# A minibinder against a Lactobacillales PRD domain-containing protein

Target sequence: MEHKLITEAVKGILAESQNPVATEKILYSALAKMEEKAIYPTEVQLVVLTNHLGEMVRRSKEGEAIMKIDPDMFNEVSIEALAISEAITQEIGNLADDEKYVLSIHFETAKQNN

Starting binder, 85 residues: QHFSFILLFKIYLKVLFENGNANADEVVQKVIDSLTPDELAAAEKKKGSRKGLFDFLRQFFGSIASKKSAKRFLKVLDEVRRRQQ

This is the structural model for those sequences.
């Protein structure tokens, strides 16, 4: 399925990722979930999200954890944005729960594009 | 004063978009330099010190993009910037 937001810039990030096929699958899942909530990222936002998803896929495969984060620092993130990030983090699998909070920033920032 | 990750991330995106040659340390410093005095004070208090804040942001942004990935970002974002001119 073709997606309007998958520009050459986004394709470039996917191609250079350590796990391009897995990352692309996750990116399409994230795009579908964002569209369900009427969240539309800019190209810059999507380039950065795509790279982050590639790093998450790499961490999942390598068993690497990010820093511990305090969930209370993410109170600005909407329920909708956090739900998308939780679903994506669980779809990737083998990740610390902290990942969903860091990832949620992308969805919340895109949601605020009005 | 509340410490806002949304604000920091928006500044991070702007710094990445505007700075084709920045390394990871320079990106973090530019984000810190973009905060108002009140925002900086709140962030420093939350992380315990200026160094604590720097180290946190380095790790936070590093979880989104490795050093090598940051270079790739800058190349891609430079191409996007040129198309918009």
């Amino acid at each position: 399925m073709e997606h309007k937001l998958i520009t050459e810039a986004v394709k470039g990030i996917l191609a250079e990722s350590q796990n391009p096929v897995a990352t692309e699958k996750i990116l399409y899942s994230a795009l579908a979930k964002m569209e369900e909530k009427a969240i539309y990222p800019t190209e810059v936002q999507l380039v950065v999200l795509t790279n982050h998803l590639g790093e998450m896929v790499r961490r999942s495969k390598e068993g690497e954890a990010i820093m511990k984060i305090d969930p209370d620092m993410f109170n600005e993130v909407s329920i909708e944005a956090l739900a998308i990030s939780e679903a994506i983090t669980q779809e990737i699998g083998n990740l610390a729960d902290d990942e969903k909070y860091v990832l949620s920033i992308h969805f919340e920032t895109a949601k605020q594009n009005n | 004063q509340h410490f806002s990750f949304i604000l920091l991330f928006k500044i991070y995106l702007k710094v990445l978009f505007e700075n084709g040659n920045a390394n990871a340390d320079e990106v973090v410093q530019k984000v810190i330099d973009s905060l108002t005095p009140d925002e900086l004070a709140a962030a420093e208090k939350k992380k315990g010190s200026r160094k604590g804040l720097f180290d946190f942001l380095r790790q936070f942004f590093g979880s989104i993009a490795s050093k090598k990935s940051a270079k790739r970002f800058l190349k891609v974002l430079d191409e996007v910037r040129r198309r918009q001119q």

The site on the PRD domain-containing protein spans several helices and a loop bearing Met67, Met73 and Phe74. The binder meets it mainly through helices 1, 4 and 5. All structures and binding effects here are computed predictions, not measurements. Each candidate adds one binder mutation to the best design so far, the incumbent, and is compared with it.

## Helix 1 against the target's helices and loop

Binder Phe9 rests against target Val48, Ile105, His106 and Thr109. If we introduce Phe9Gln, should we expect the binder to improve?

Prediction: No, expect a decline, so the starting design stays. Gln9 only grazes target Thr109, and binder Lys10 loses its packing there. A polar amide is probably a poor match for this largely nonpolar patch.

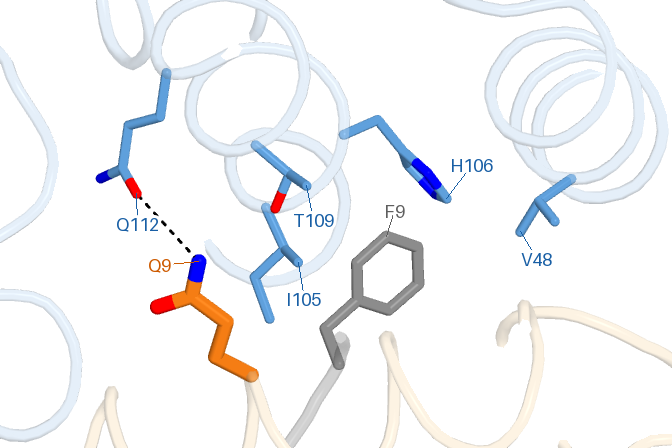
Phe9Gln is shown with the old side chain in gray, the new one in orange, and target Val48, Ile105, His106, Thr109 and Gln112 in blue. Here and below, any dashes link polar atoms that lie close in one sampled model; some don't hold up in repeat predictions, and the text doesn't count them.

Binder Phe5, at the start of helix 1, contacts target Met73, Phe74 and Ile105. What is the expected binding outcome of Phe5Trp?

Prediction: Probably unchanged binding, and the mutation is set aside. Trp5 stays against target Met73, hydrogen-bonds to its backbone, and uses its own backbone to bond with target Glu76. These gains may offset the lost packing on target Phe74 and Ile105.

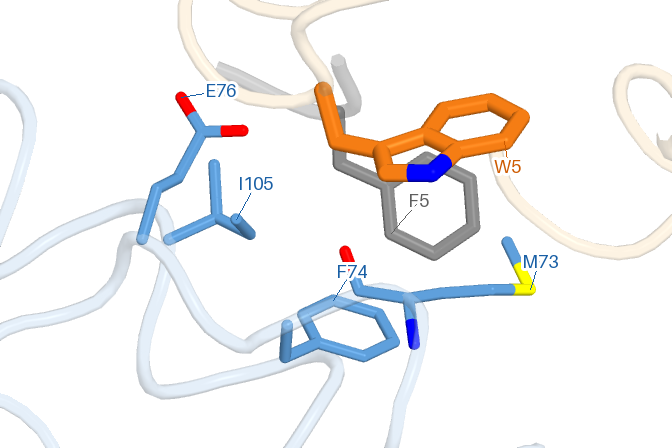
Phe5Trp is shown with target Met73, Phe74, Glu76 and Ile105.

The incumbent still holds Phe5 against target Met73, Phe74 and Ile105. Is Phe5Ile expected to enhance or reduce affinity?

Prediction: It is expected to enhance it, and this candidate becomes the incumbent. Ile5 keeps contact with target Phe74 and makes a backbone hydrogen bond to target Glu76. Binder Phe60 trades target Met67 for Ile69 and Phe74, while binder Ile64 reaches target Val102. A smaller hydrophobic side chain may let helix 4 settle more snugly.

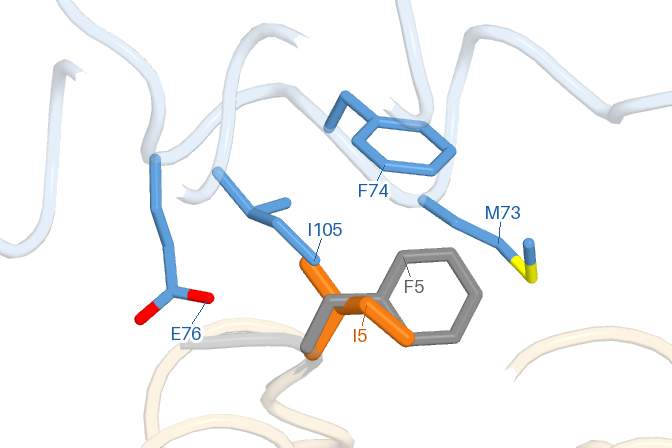
Phe5Ile is shown with target Met73, Phe74, Glu76 and Ile105.

## The periphery and the Ile105 patch of the target

Binder Lys67, in helix 5, has no lasting contact with the target. Should we expect Lys67Glu to improve the binder?

Prediction: No, expect no meaningful change, and Lys67 stays. Glu67 finds no steady partner either, which probably explains why reversing the charge matters so little.

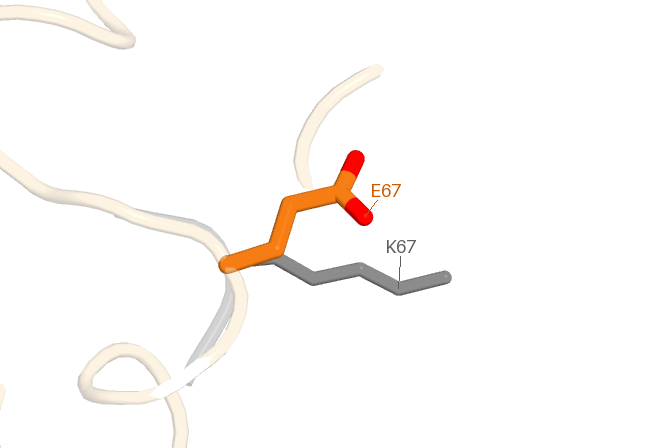
Lys67Glu is shown with no target residue near enough to draw.

Binder Phe9 lays its ring across target Val48, Ile105, His106 and Thr109. What binding outcome should we expect from Phe9Tyr?

Prediction: Probably about the same binding, so the incumbent stands. Tyr9 preserves that packing and adds a hydrogen bond to target His106. Losses elsewhere, including a salt bridge from binder Arg72 to target Glu16, may cancel any benefit, and a hydroxyl must also give up water to bond at an interface.

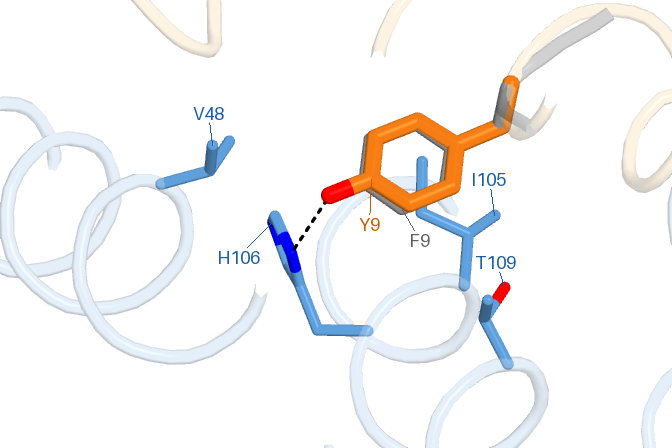
Phe9Tyr is shown with target Val48, Ile105, His106 and Thr109.

## Helix 3 beside the target loop

Binder Lys47 only brushes target Met73. Is Lys47Glu expected to be affinity-enhancing or affinity-reducing?

Prediction: It is expected to be neither, and it is not kept. Glu47 touches target Met73 just as lightly. A glancing contact with an uncharged side chain probably gives little reason to prefer either charge.

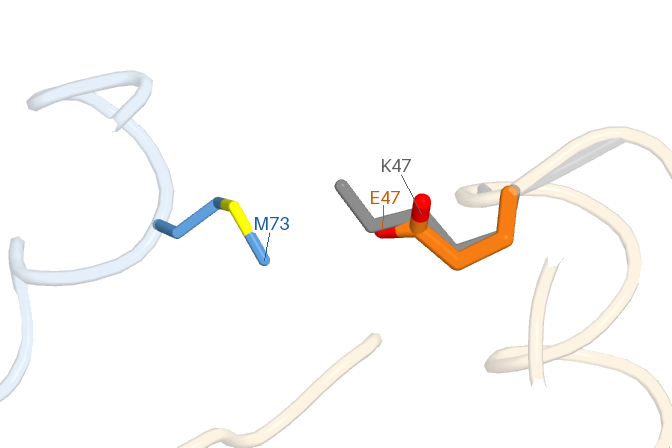
Lys47Glu is shown beside target Met73.

Binder Lys47 therefore remains at the edge of target Met73. If we introduce Lys47Arg, should we expect an improvement?

Prediction: No, expect much the same binding, with no change of incumbent. Arg47 does pack against target Met73, but neighboring binder Lys46 loses its salt bridge to target Asp70, and helix 4 sheds some packing. The candidate seems to exchange contacts without a net gain.

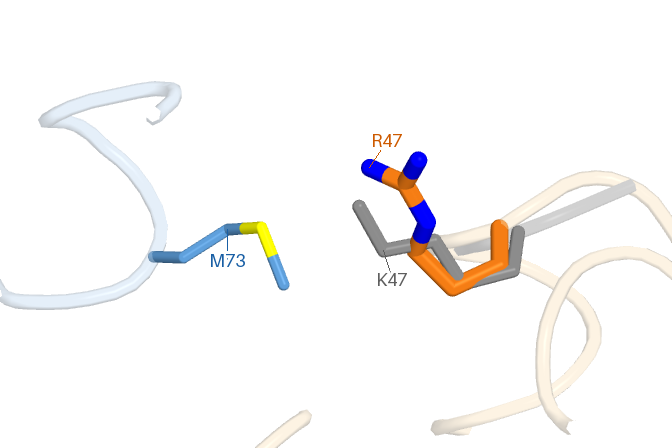
Lys47Arg is shown beside target Met73.

## Helices 4 and 5

Binder Leu77, in helix 5, leans on target Val47. What is the expected binding outcome of Leu77Gln?

Prediction: Binding is probably unchanged, and Leu77 is retained. Gln77 makes no persistent target contact, while binder Phe17 picks up target Val48. The leucine's contact appears to be either minor or easily compensated.

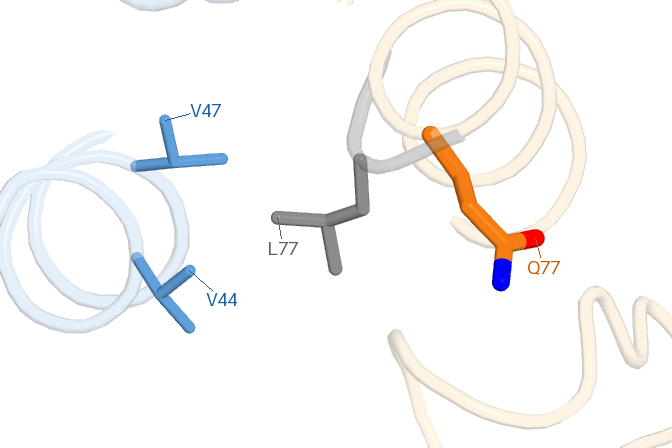
Leu77Gln is shown with target Val44 and Val47.

Binder Phe60, in helix 4, sits among target Ile69, Phe74, Val102 and Ile105. Is Phe60Tyr expected to raise or lower affinity?

Prediction: Neither shift is expected, so Phe60 stays. Tyr60 keeps only the packing on target Val102, while binder Ile5 gains target Ile105. The contacts do not readily explain why so much lost packing costs so little.

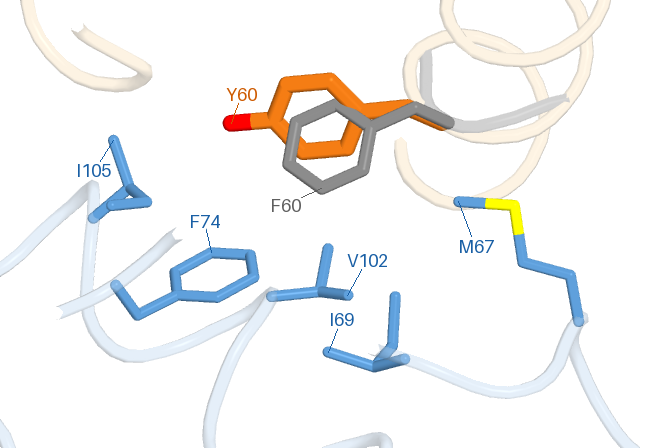
Phe60Tyr is shown with target Met67, Ile69, Phe74, Val102 and Ile105.

Binder Lys68, in helix 5, has no stable partner on the target. Should Lys68Arg be expected to improve the binder?

Prediction: No, expect no real difference, and the incumbent holds. Arg68 keeps the positive charge and likewise makes no lasting contact, so the target presumably sees almost the same surface.

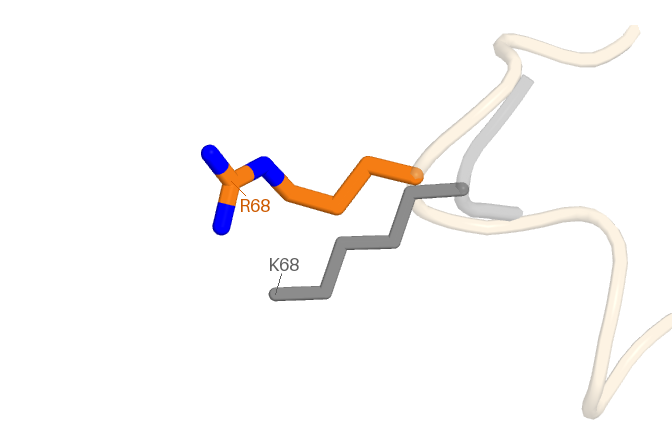
Lys68Arg is shown with no target residue close enough to include.

## The contact faces of helices 1 and 5

Binder Ile5 packs against target Phe74, and its backbone hydrogen-bonds to target Glu76. What binding outcome is expected from Ile5Lys?

Prediction: Probably greatly diminished binding, so Ile5 stays. Lys5 touches target Met73 but loses both of the isoleucine's interactions. Binder Lys46, Phe56 and Phe60 also lose their respective contacts with target Asp70, Met67 and Ile69. A charge in this hydrophobic spot likely unsettles the fit along the loop.

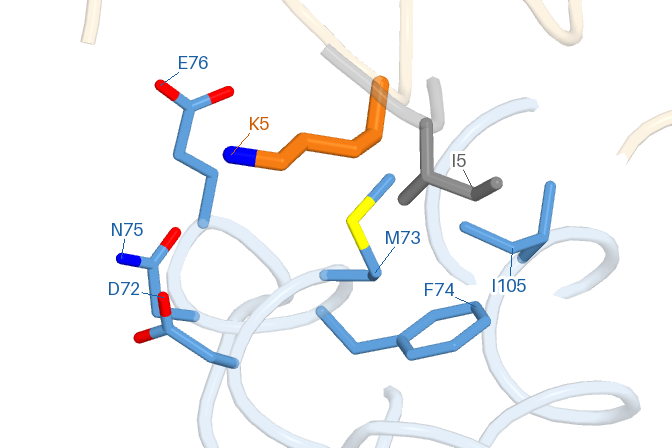
Ile5Lys is shown with target Asp72, Met73, Phe74, Asn75, Glu76 and Ile105.

Binder Phe73, in helix 5, contacts target Ile13, Val47, Val48 and Asn51. Is Phe73Leu expected to enhance or reduce affinity?

Prediction: It is expected to enhance it, making Phe5Ile/Phe73Leu the incumbent. Leu73 gives up target Ile13 but keeps the other partners, and binder Ile6 gains a backbone hydrogen bond to target Glu76. Leucine may fit this helical surface more easily than a rigid ring, although the contacts alone do not establish why.

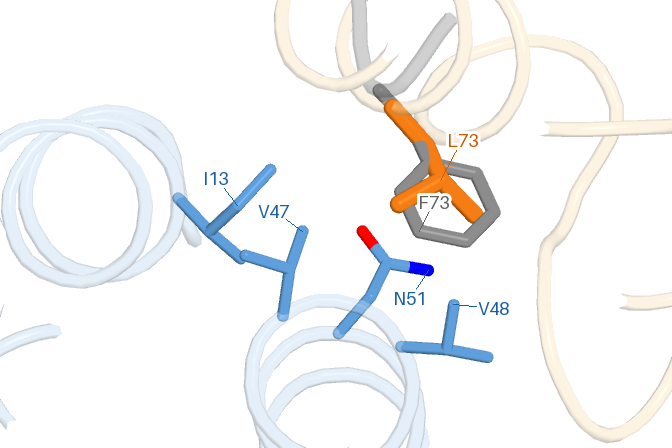
Phe73Leu is shown with target Ile13, Val47, Val48 and Asn51.

Binder Lys10, in helix 1, lies against target Thr109 and hydrogen-bonds to target Gln112. If we introduce Lys10Arg, should we expect the binder to improve?

Prediction: No, expect no meaningful change, and Lys10 remains. Arg10 reproduces both interactions. Each side chain offers a long stem ending in a hydrogen-bond donor, which probably makes them interchangeable here.

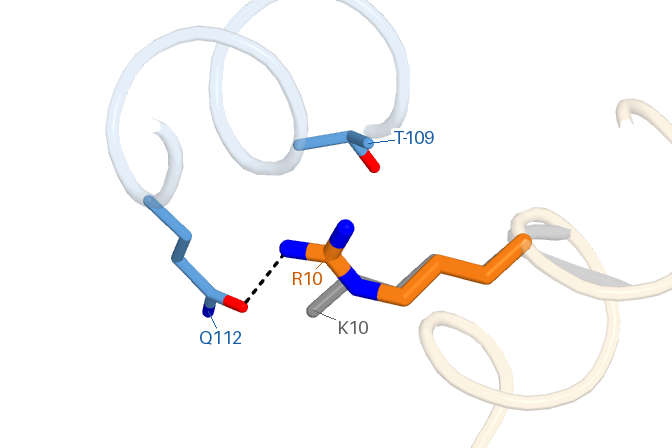
Lys10Arg is shown with target Thr109 and Gln112.

Binder Ala70, in helix 5, makes no sustained target contact. What is the expected binding outcome of Ala70Leu?

Prediction: Probably unchanged binding, so the mutation is not carried forward. Leu70 does not engage the target either. Extra hydrophobic bulk presumably offers little without a target surface to cover.

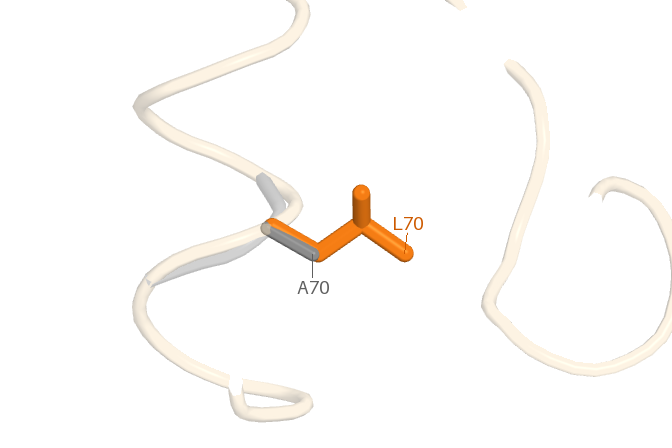
Ala70Leu is shown with no target residue within drawing range.

In this incumbent, binder Phe9 contacts target Ile105, His106 and Thr109. Is Phe9Val expected to strengthen or weaken binding?

Prediction: It is expected to do neither, and Phe9 stays. Val9 retains only target Ile105, while binder Ile6 picks up target Thr109. Together with the glutamine and tyrosine results, this suggests that nonpolar packing matters more here than a ring, though each was tested in a different incumbent.

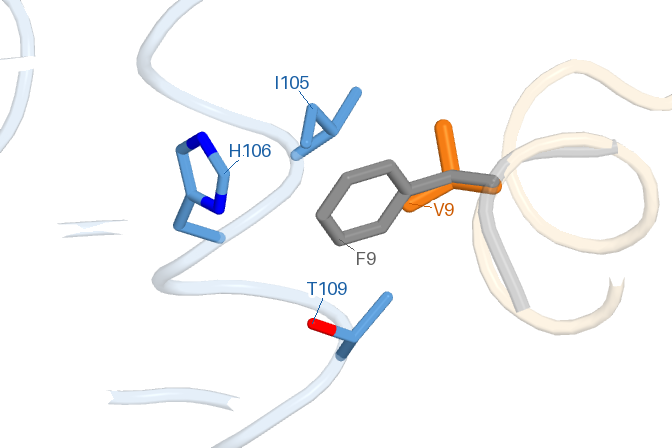
Phe9Val is shown with target Ile105, His106 and Thr109.

Binder Leu13, in helix 1, rests on target Val48. Should we expect Leu13Gln to improve the binder?

Prediction: No, expect similar binding, and the incumbent is kept. Gln13 only skims target Val44, Gln45, Val48 and Thr109. This position may be peripheral enough for an amide to stay partly in water, unlike binder position 9.

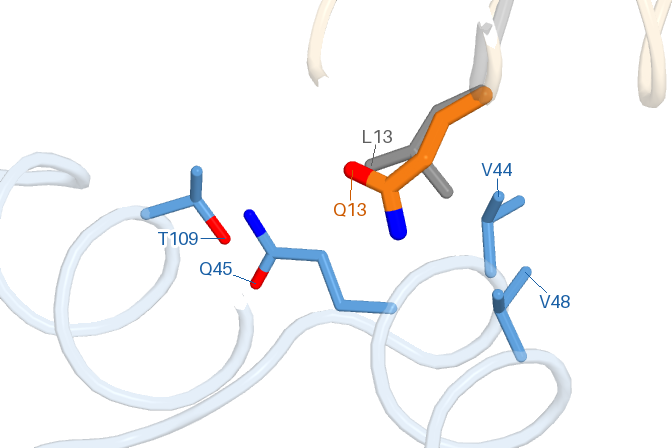
Leu13Gln is shown with target Val44, Gln45, Val48 and Thr109.

## The whole interface

The best design in the series is Phe5Ile/Phe73Leu. Its predicted binding is far better than that of the starting binder, and its interface is modelled with confidence.

Final sequence: QHFSIILLFKIYLKVLFENGNANADEVVQKVIDSLTPDELAAAEKKKGSRKGLFDFLRQFFGSIASKKSAKRLLKVLDEVRRRQQ

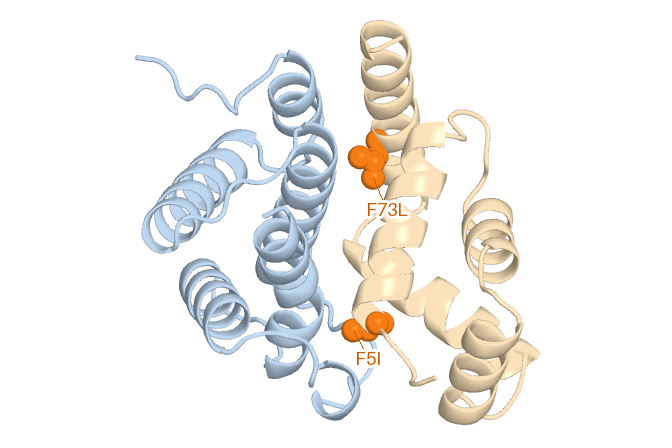
The final complex is shown with the target in pale blue, the binder in pale orange, and the changed side chains, Ile5 and Leu73, as orange spheres.

The predictions favor a hydrophobic contact face whose side chains fit without excess bulk. Binder position 5 does best with isoleucine against target Phe74, ahead of either aromatic residue tried. Binder position 73 prefers leucine to phenylalanine against target Val47, Val48 and Asn51. Binder position 9 appears to need nonpolar packing on target Ile105, which phenylalanine, tyrosine and valine all supply. Binder position 60 accepts phenylalanine or tyrosine against target Val102.

Polar contacts surround this face in the model. Binder position 10 reaches target Gln112 with either lysine or arginine. The backbone of binder helix 1 bonds to target Glu76, binder Ser66 and Ser69 bond to target Glu55, and binder Lys46 and Arg83 pair with target Asp70 and Glu43, respectively, though no candidate isolates their contributions.

The predictions argue against lysine at binder position 5 above all, and against glutamine at position 9. Glutamine is tolerated at binder positions 13 and 77, and the mutations tried at the weakly engaged or noncontacting positions 47, 67, 68 and 70 bring no expected gain.